The target is bacterial ferrous iron transport protein A: MASAQDLLNRHPSLNHLESRKVSSHVQRPDGEWVRHTLMLEGLDVPFVFRRQKPYRSLIGARVNLTYYRQTEEVAGIEFESMKVVRIKRA

The starting antibody Fv, numbered sequentially along each chain: VH: QVQLVQSGAEVKKPGASVKVSCKAFGYTFTKYNIHWVRQAPGQGLEWVGWINPNSGYTNYAQKFQGRVTMTRDTSISTAYMELSRLRSDDTAVYYCARLTSSSPTSGIWGQGTMVTVSS VL: DIQMTQSPSSVSASVGDRVTIACRASESVDDDLNWYQQRPGKAPQLLIYAADKLQSGVPSRFSGSGSGTDFTLTINSLQPEDFATYYCQQLFEELPTFGGGTKLEIK

This is the structural model for those sequences.
Amino acid sequence: MASAQDLLNRHPSLNHLESRKVSSHVQRPDGEWVRHTLMLEGLDVPFVFRRQKPYRSLIGARVNLTYYRQTEEVAGIEFESMKVVRIKRA
Amino acid sequence: QVQLVQSGAEVKKPGASVKVSCKAFGYTFTKYNIHWVRQAPGQGLEWVGWINPNSGYTNYAQKFQGRVTMTRDTSISTAYMELSRLRSDDTAVYYCARLTSSSPTSGIWGQGTMVTVSS
Amino acid sequence: DIQMTQSPSSVSASVGDRVTIACRASESVDDDLNWYQQRPGKAPQLLIYAADKLQSGVPSRFSGSGSGTDFTLTINSLQPEDFATYYCQQLFEELPTFGGGTKLEIK
Repeated sequence: MASAQDLLNRHPSLNHLESRKVSSHVQRPDGEWVRHTLMLEGLDVPFVFRRQKPYRSLIGARVNLTYYRQTEEVAGIEFESMKVVRIKRA
Repeated sequence: QVQLVQSGAEVKKPGASVKVSCKAFGYTFTKYNIHWVRQAPGQGLEWVGWINPNSGYTNYAQKFQGRVTMTRDTSISTAYMELSRLRSDDTAVYYCARLTSSSPTSGIWGQGTMVTVSS
Repeated sequence: DIQMTQSPSSVSASVGDRVTIACRASESVDDDLNWYQQRPGKAPQLLIYAADKLQSGVPSRFSGSGSGTDFTLTINSLQPEDFATYYCQQLFEELPTFGGGTKLEIK
């Protein structure tokens, strides 16, 4: 069973945040996936994950996240984002 | 009609690399991710990774990070999977597939490529 | 990763029987669950997508049900050609995972 703690134990580069309020939730098509981008209250970096479809907005919800830092490129410009490997409502 | 056709069987020694190809027919190659899934003899299905043929972006199962490279050539509608530093437990049939669940046109698999790693 | 647990690992049944195969996810996968049939020596073939939607060309004796964590594939009148191994697979996350498979043997 891959819990948040199990993931953190196996992957020292992973980070975890608990009970963070979602301030925005953008959902955009990305090929056969939907790219979900969250902004969390008090943080200025995006948190990104992909699902097969759009979901009810998480704006205003509190979430627990396990993630790692990554660099993404859009239109030739690199930017920092957080790749979410596990997300649950708190 | 919609079809994924893979390269032929390979026999390799431990420590070598193998590159398997997967050519798409009958659909717009860049529209769907290509997944790679393997199956050791008598065993279940194991996901290796995917490539987005439009962007070239890849996502690999943790087990294969550092040993697998997925590429594509959009001019010939072909995806590739290369696995390096082979060992005997990499012996398996390797499939390419479209795994998306959103449409009845999903679930197209290649015929499989047997890769045998033996000393 | 979301773990998929399939049961039973094998089942033996007679032509005409109703067979039920279970799949449990370690976390909710909503309805993003597929069922595949794999005949010996062949690639897997999609039977059910989105938990309960029948792929084109699949006989109506196959049905899927469930959402969240608990899913079922049912074959309502087993035929000789249904002798195969069946796999569930989640597509909720970018890292799909497969169940361990259920081998269906015809008595």

All structures and binding effects described here are computed predictions, not experimental measurements.

What does heavy Y57E do to the starting design? Predicted affinity increases, and this design becomes the parent sequence. In CDR-H2, the tyrosine only grazes target E73, while the glutamate makes marginal contact with target R50. Heavy T100 also gains packing against target Q52. A negative charge near the arginine may help, but no salt bridge appears, so the contacts explain little.

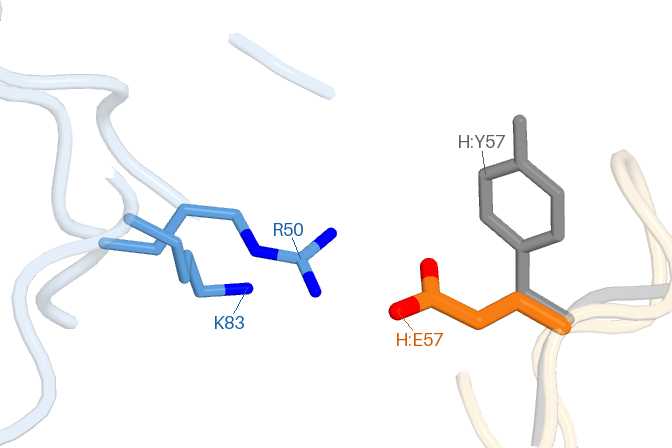
Heavy Y57E, with the old binder laid onto the new pose, shows the old side chain in gray, the new one in orange and target R50 and K83 in blue. Dashes in these pictures mark polar contacts in a single prediction; a bond that most other predictions lack is treated as absent in the text.

How does light F92W + E94P fare? The predicted loss is large. In the parent's CDR-L3, light F92 rests against target R51, and light E94 forms salt bridges with target R50 and K83. The variant cannot be placed reliably on the target. Proline removes the charge and constrains the backbone, while tryptophan needs more room, so either could be responsible.

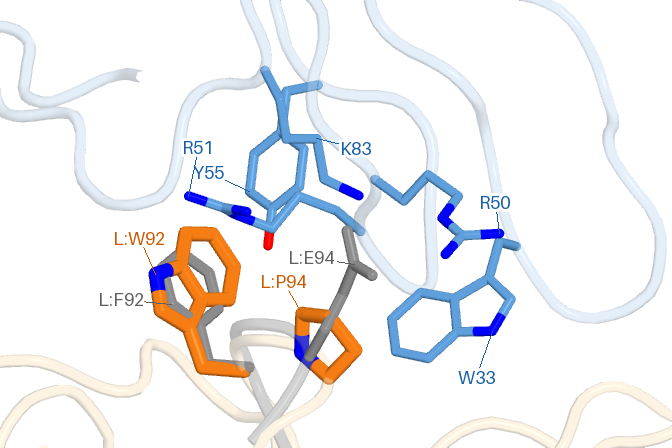
Light F92W + E94P is laid onto the parent pose beside target W33, R50, R51, Y55 and K83.

What follows from heavy N33R + light L91W? The modelled interaction gets much weaker, and its geometry is uncertain. In the parent, heavy N33 in CDR-H1 has a backbone hydrogen bond to target E32. Light L91 in CDR-L3 bonds similarly to target Q52 and lies against target W33. Both replacements are larger and may crowd the interface.

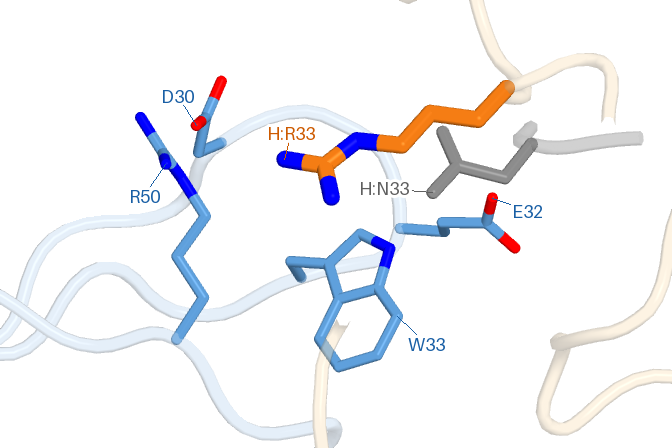
Heavy N33R is shown with target D30, E32, W33 and R50.

What happens with heavy W50E + light D30I? Predicted affinity is far lower, and no dependable pose emerges. Isoleucine cannot keep the side-chain hydrogen bond from light D30 in CDR-L1 to target Y55. Heavy W50 in CDR-H2 has no consistent target contact in this parent, but exchanging its ring for a charge could disturb the antibody's own packing.

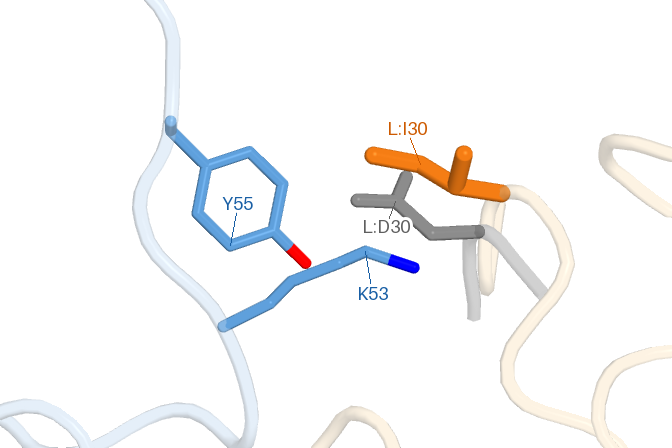
Light D30I is overlaid on the parent pose near target K53 and Y55.

How does light D31Q + L91T compare with the parent sequence? Predicted affinity decreases. Neutral light Q31 in CDR-L1 gives up the salt bridge to target K53. Light T91 keeps the backbone hydrogen bond to target Q52 but loses the leucine's packing against target W33, and CDR-H3 contacts with target E32 and Q52 also thin out. Lost charge pairing and looser packing may both contribute.

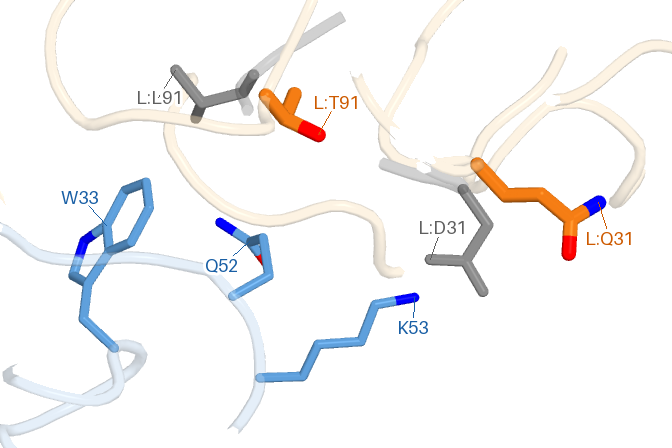
Light D31Q + L91T appears with target W33, Q52 and K53.

What is the effect of light F92G alone? It brings a large predicted loss. Glycine removes the ring that lies against target R51, and the variant has no trustworthy placement. An aromatic face suits the flat, charged end of an arginine, so losing it is a plausible cause, as is added flexibility in CDR-L3.

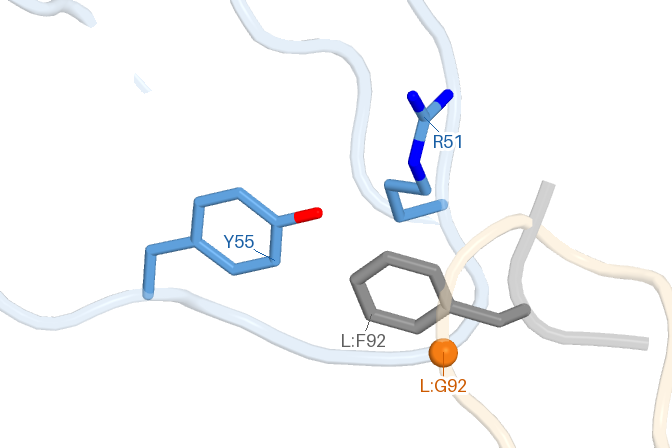
Light F92G is drawn beside target R51 and Y55.

Where does light D30L + D32N lead? The modelled interaction gets weaker. In CDR-L1, light L30 loses the hydrogen bond to target Y55, while light N32 loses the salt bridge to target K53 and only brushes target Q52. New packing between light E93 and target R51 apparently does not compensate. Acidic side chains seem to suit this lysine and tyrosine patch, though the changes are not tested separately.

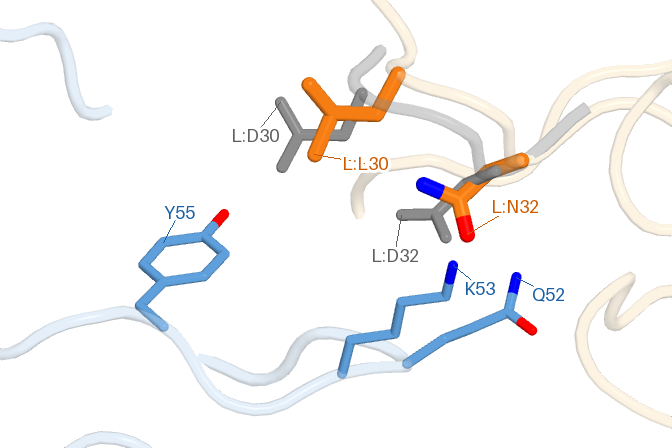
Light D30L + D32N is shown with target Q52, K53 and Y55.

What comes of light D30K + E93D? Predicted affinity decreases sharply, leaving no reliable geometry to inspect. In the parent, light D30 hydrogen-bonds to target Y55, and light E93 in CDR-L3 forms a salt bridge with target R51. The new lysine may be repelled by target K53, while aspartate keeps the charge at light 93 but shortens its reach.

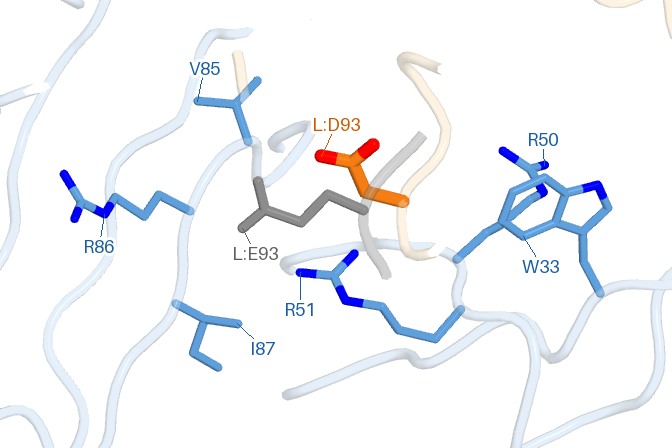
Light E93D appears among target W33, R50, R51, V85, R86 and I87.

How does heavy E57Y + light E93T fare? Predicted affinity is higher, making this the parent sequence. The restored heavy Y57 lies against target R50 and hydrogen-bonds to it, while light T93 gives up the salt bridge to target R51 and makes only glancing contacts. Heavy W50 now packs against target W33 and R50, and heavy N52 hydrogen-bonds to target D30, although some heavy-chain contacts with target E32 and Q52 disappear. Light E93T is now the only difference from the start, which suggests that the smaller, neutral residue lets CDR-H2 settle against the target.

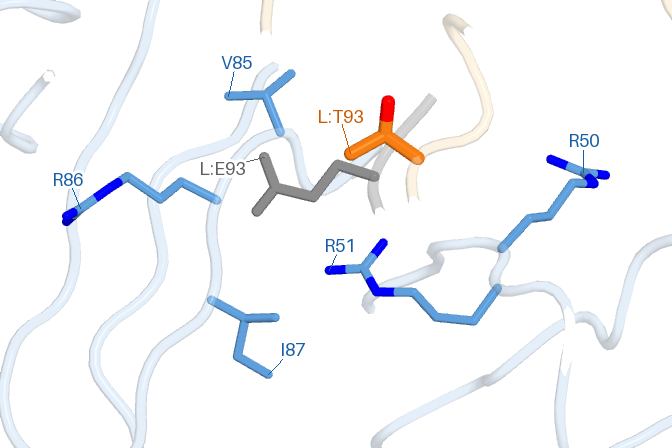
Light E93T is drawn with target R50, R51, V85, R86 and I87.

What does heavy Y57G + T100G do? Predicted affinity stays about the same, and the parent sequence is kept. Heavy G57 loses contact with target R50, heavy G100 in CDR-H3 only skims target E32 and Q52, and heavy W50 and N33 lose packing. New contacts may offset this: heavy K31 meets target G31 and bonds backbone to backbone with target E32, which also packs against heavy Y32.

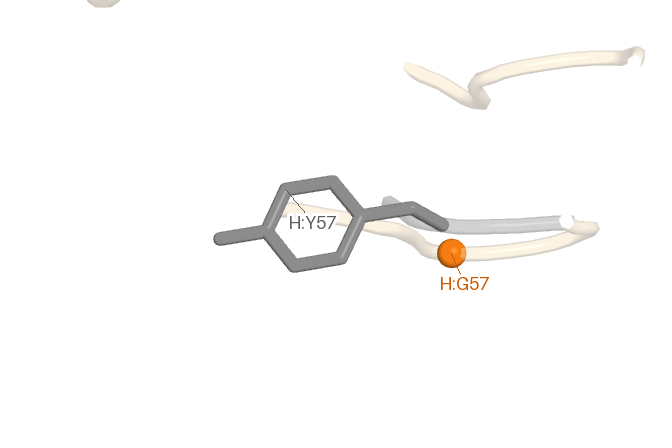
Heavy Y57G is shown with the old binder laid onto the new pose and no target residue close enough to draw.

And what about heavy Y57G + T100S? The result is a predicted loss. Heavy S100 keeps the hydrogen bond to target Q52 but lacks the threonine's packing against target E32, and the contacts of heavy Y57 and W50 vanish again. Light D30 gains a hydrogen bond to target Y55, but the CDR-H1 gains seen with heavy G100 are absent, which may explain the different outcome.

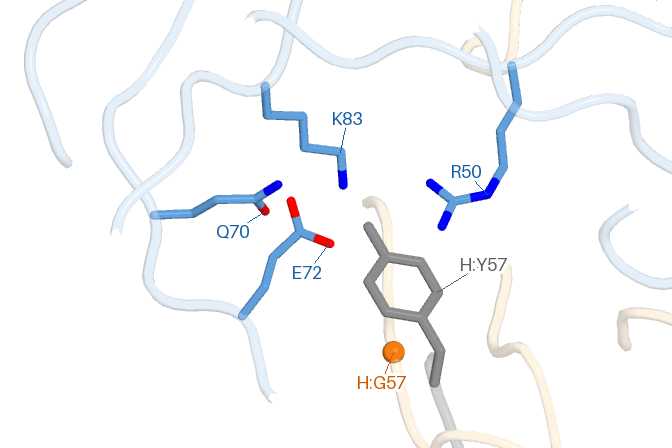
Heavy Y57G appears with target R50, Q70, E72 and K83.

What happens with heavy N33V + S102T? The modelled interaction gets stronger, and both changes enter the parent sequence. Heavy V33 keeps the backbone hydrogen bond to target E32 and trades its side-chain contacts there for packing against target W33. In CDR-H3, heavy T102 sits against target Q52, which the serine hardly reaches. Heavy Y32 also engages target E32, and light D30 engages target Y55. These small, branched side chains probably fit more snugly, but neither can be credited alone.

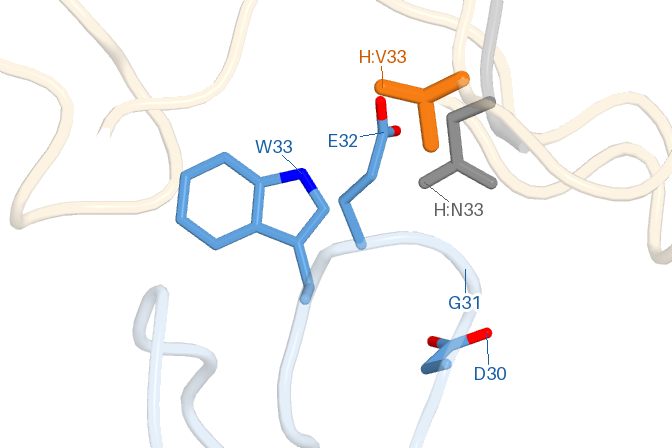
Heavy N33V is shown beside target D30, G31, E32 and W33.

What is the effect of light E94D? Predicted affinity is much lower. In the parent, light E94 packs against target W33, R50 and K83, forms salt bridges with the arginine and lysine, and hydrogen-bonds to the backbone of target R50. The variant finds no convincing pose. Aspartate has the same charge but is a methylene shorter, so reach appears to matter here.

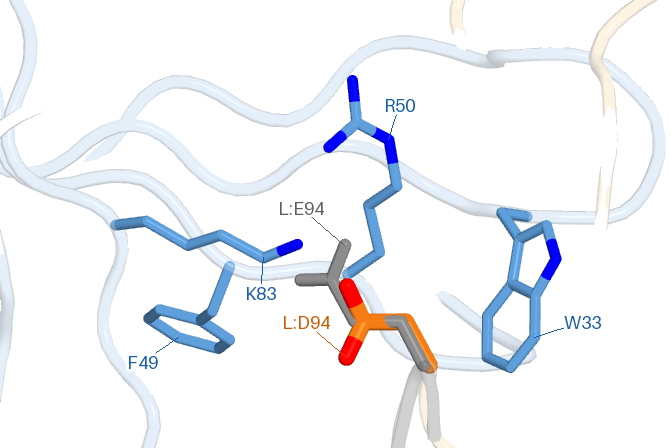
Light E94D is laid onto the parent pose with target W33, F49, R50 and K83.

How does heavy S101H + light E27F compare with the parent sequence? The modelled interaction gets far weaker, with the binder's placement unresolved. In the parent, heavy S101 in CDR-H3 makes backbone and side-chain hydrogen bonds to target Q52, and light E27 in CDR-L1 forms a salt bridge with target R86. Histidine may be too bulky, and phenylalanine cannot supply the charge.

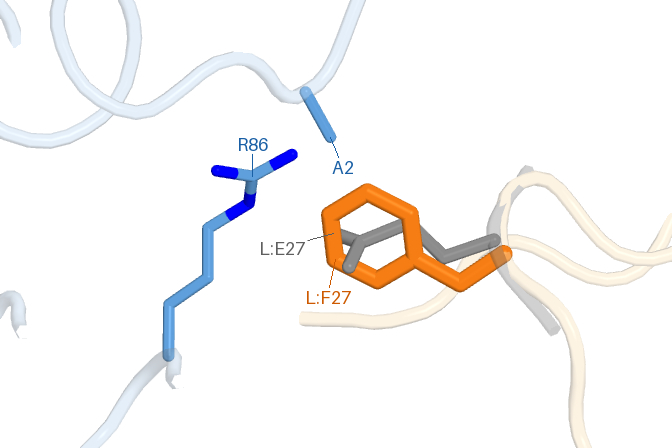
Light E27F is overlaid on the parent pose near target A2 and R86.

What follows from heavy Y57H? There is a large predicted loss. The histidine scarcely meets target R50, where the tyrosine both packs and hydrogen-bonds, and light D30 loses its contacts with target Y55. Shorter reach may contribute, but it does not explain the size of the loss, since glutamate and glycine can be tolerated at heavy 57 in other sequence backgrounds.

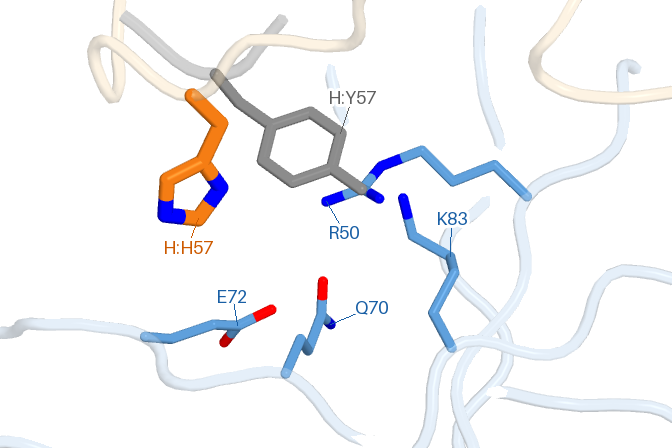
Heavy Y57H is drawn with target R50, Q70, E72 and K83.

What does light T93Y do? Predicted affinity decreases greatly. Where the threonine only grazes the target, the tyrosine packs against target R51 and hydrogen-bonds to the backbone of target I87. The binder shifts, however: heavy W50 loses its packing against target R50, and heavy N52 and Y57 lose their hydrogen bonds to target D30 and R50, respectively. The large ring seems to gain local contacts at the expense of CDR-H2.

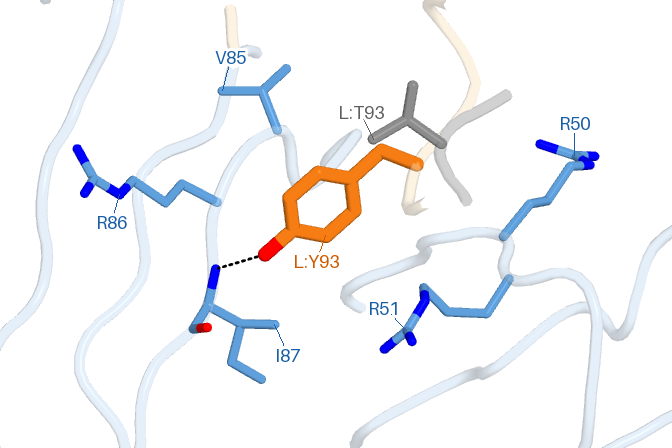
Light T93Y appears with target R50, R51, V85, R86 and I87.

The best design overall carries heavy N33V + heavy S102T + light E93T. Its predicted affinity is far higher than that of the start, and its interface is modelled with moderate confidence.

Its sequence: VH: QVQLVQSGAEVKKPGASVKVSCKAFGYTFTKYVIHWVRQAPGQGLEWVGWINPNSGYTNYAQKFQGRVTMTRDTSISTAYMELSRLRSDDTAVYYCARLTSTSPTSGIWGQGTMVTVSS VL: DIQMTQSPSSVSASVGDRVTIACRASESVDDDLNWYQQRPGKAPQLLIYAADKLQSGVPSRFSGSGSGTDFTLTINSLQPEDFATYYCQQLFTELPTFGGGTKLEIK

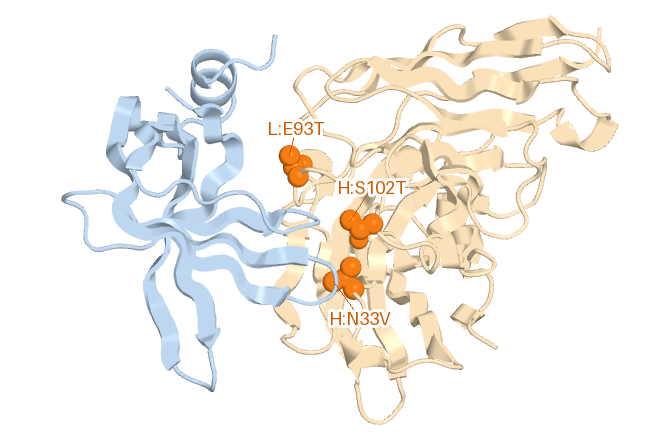
The whole final complex shows the target in pale blue, the binder in pale orange and the side chains that differ from the start as orange spheres.

Against this target, the predictions favor acidic side chains facing its basic residues: light E94 for target R50 and K83, light D31 and D32 for target K53, and light E27 for target R86. The evidence is clearest at light 94, where glutamate's length appears necessary. Target R51 is the exception, seemingly better served by the ring of light F92 with a small, neutral threonine at light 93 than by a salt bridge.

On the heavy chain, they favor compact residues: valine at 33 against target W33, and T100, S101 and T102 around target Q52, although these positions are only changed in combinations. Heavy W50 and Y57 supply aromatic packing against target R50, with the preference at heavy 57 depending on the surrounding sequence.

The predictions argue against stripping acids from CDR-L1, shortening light E94, removing the ring at light 92, or placing histidine at heavy 57 or tyrosine at light 93. Paired changes also cast doubt on bulky residues at light 91 and heavy 33 and 101. A new local contact appears worthwhile only if the rest of the interface stays engaged.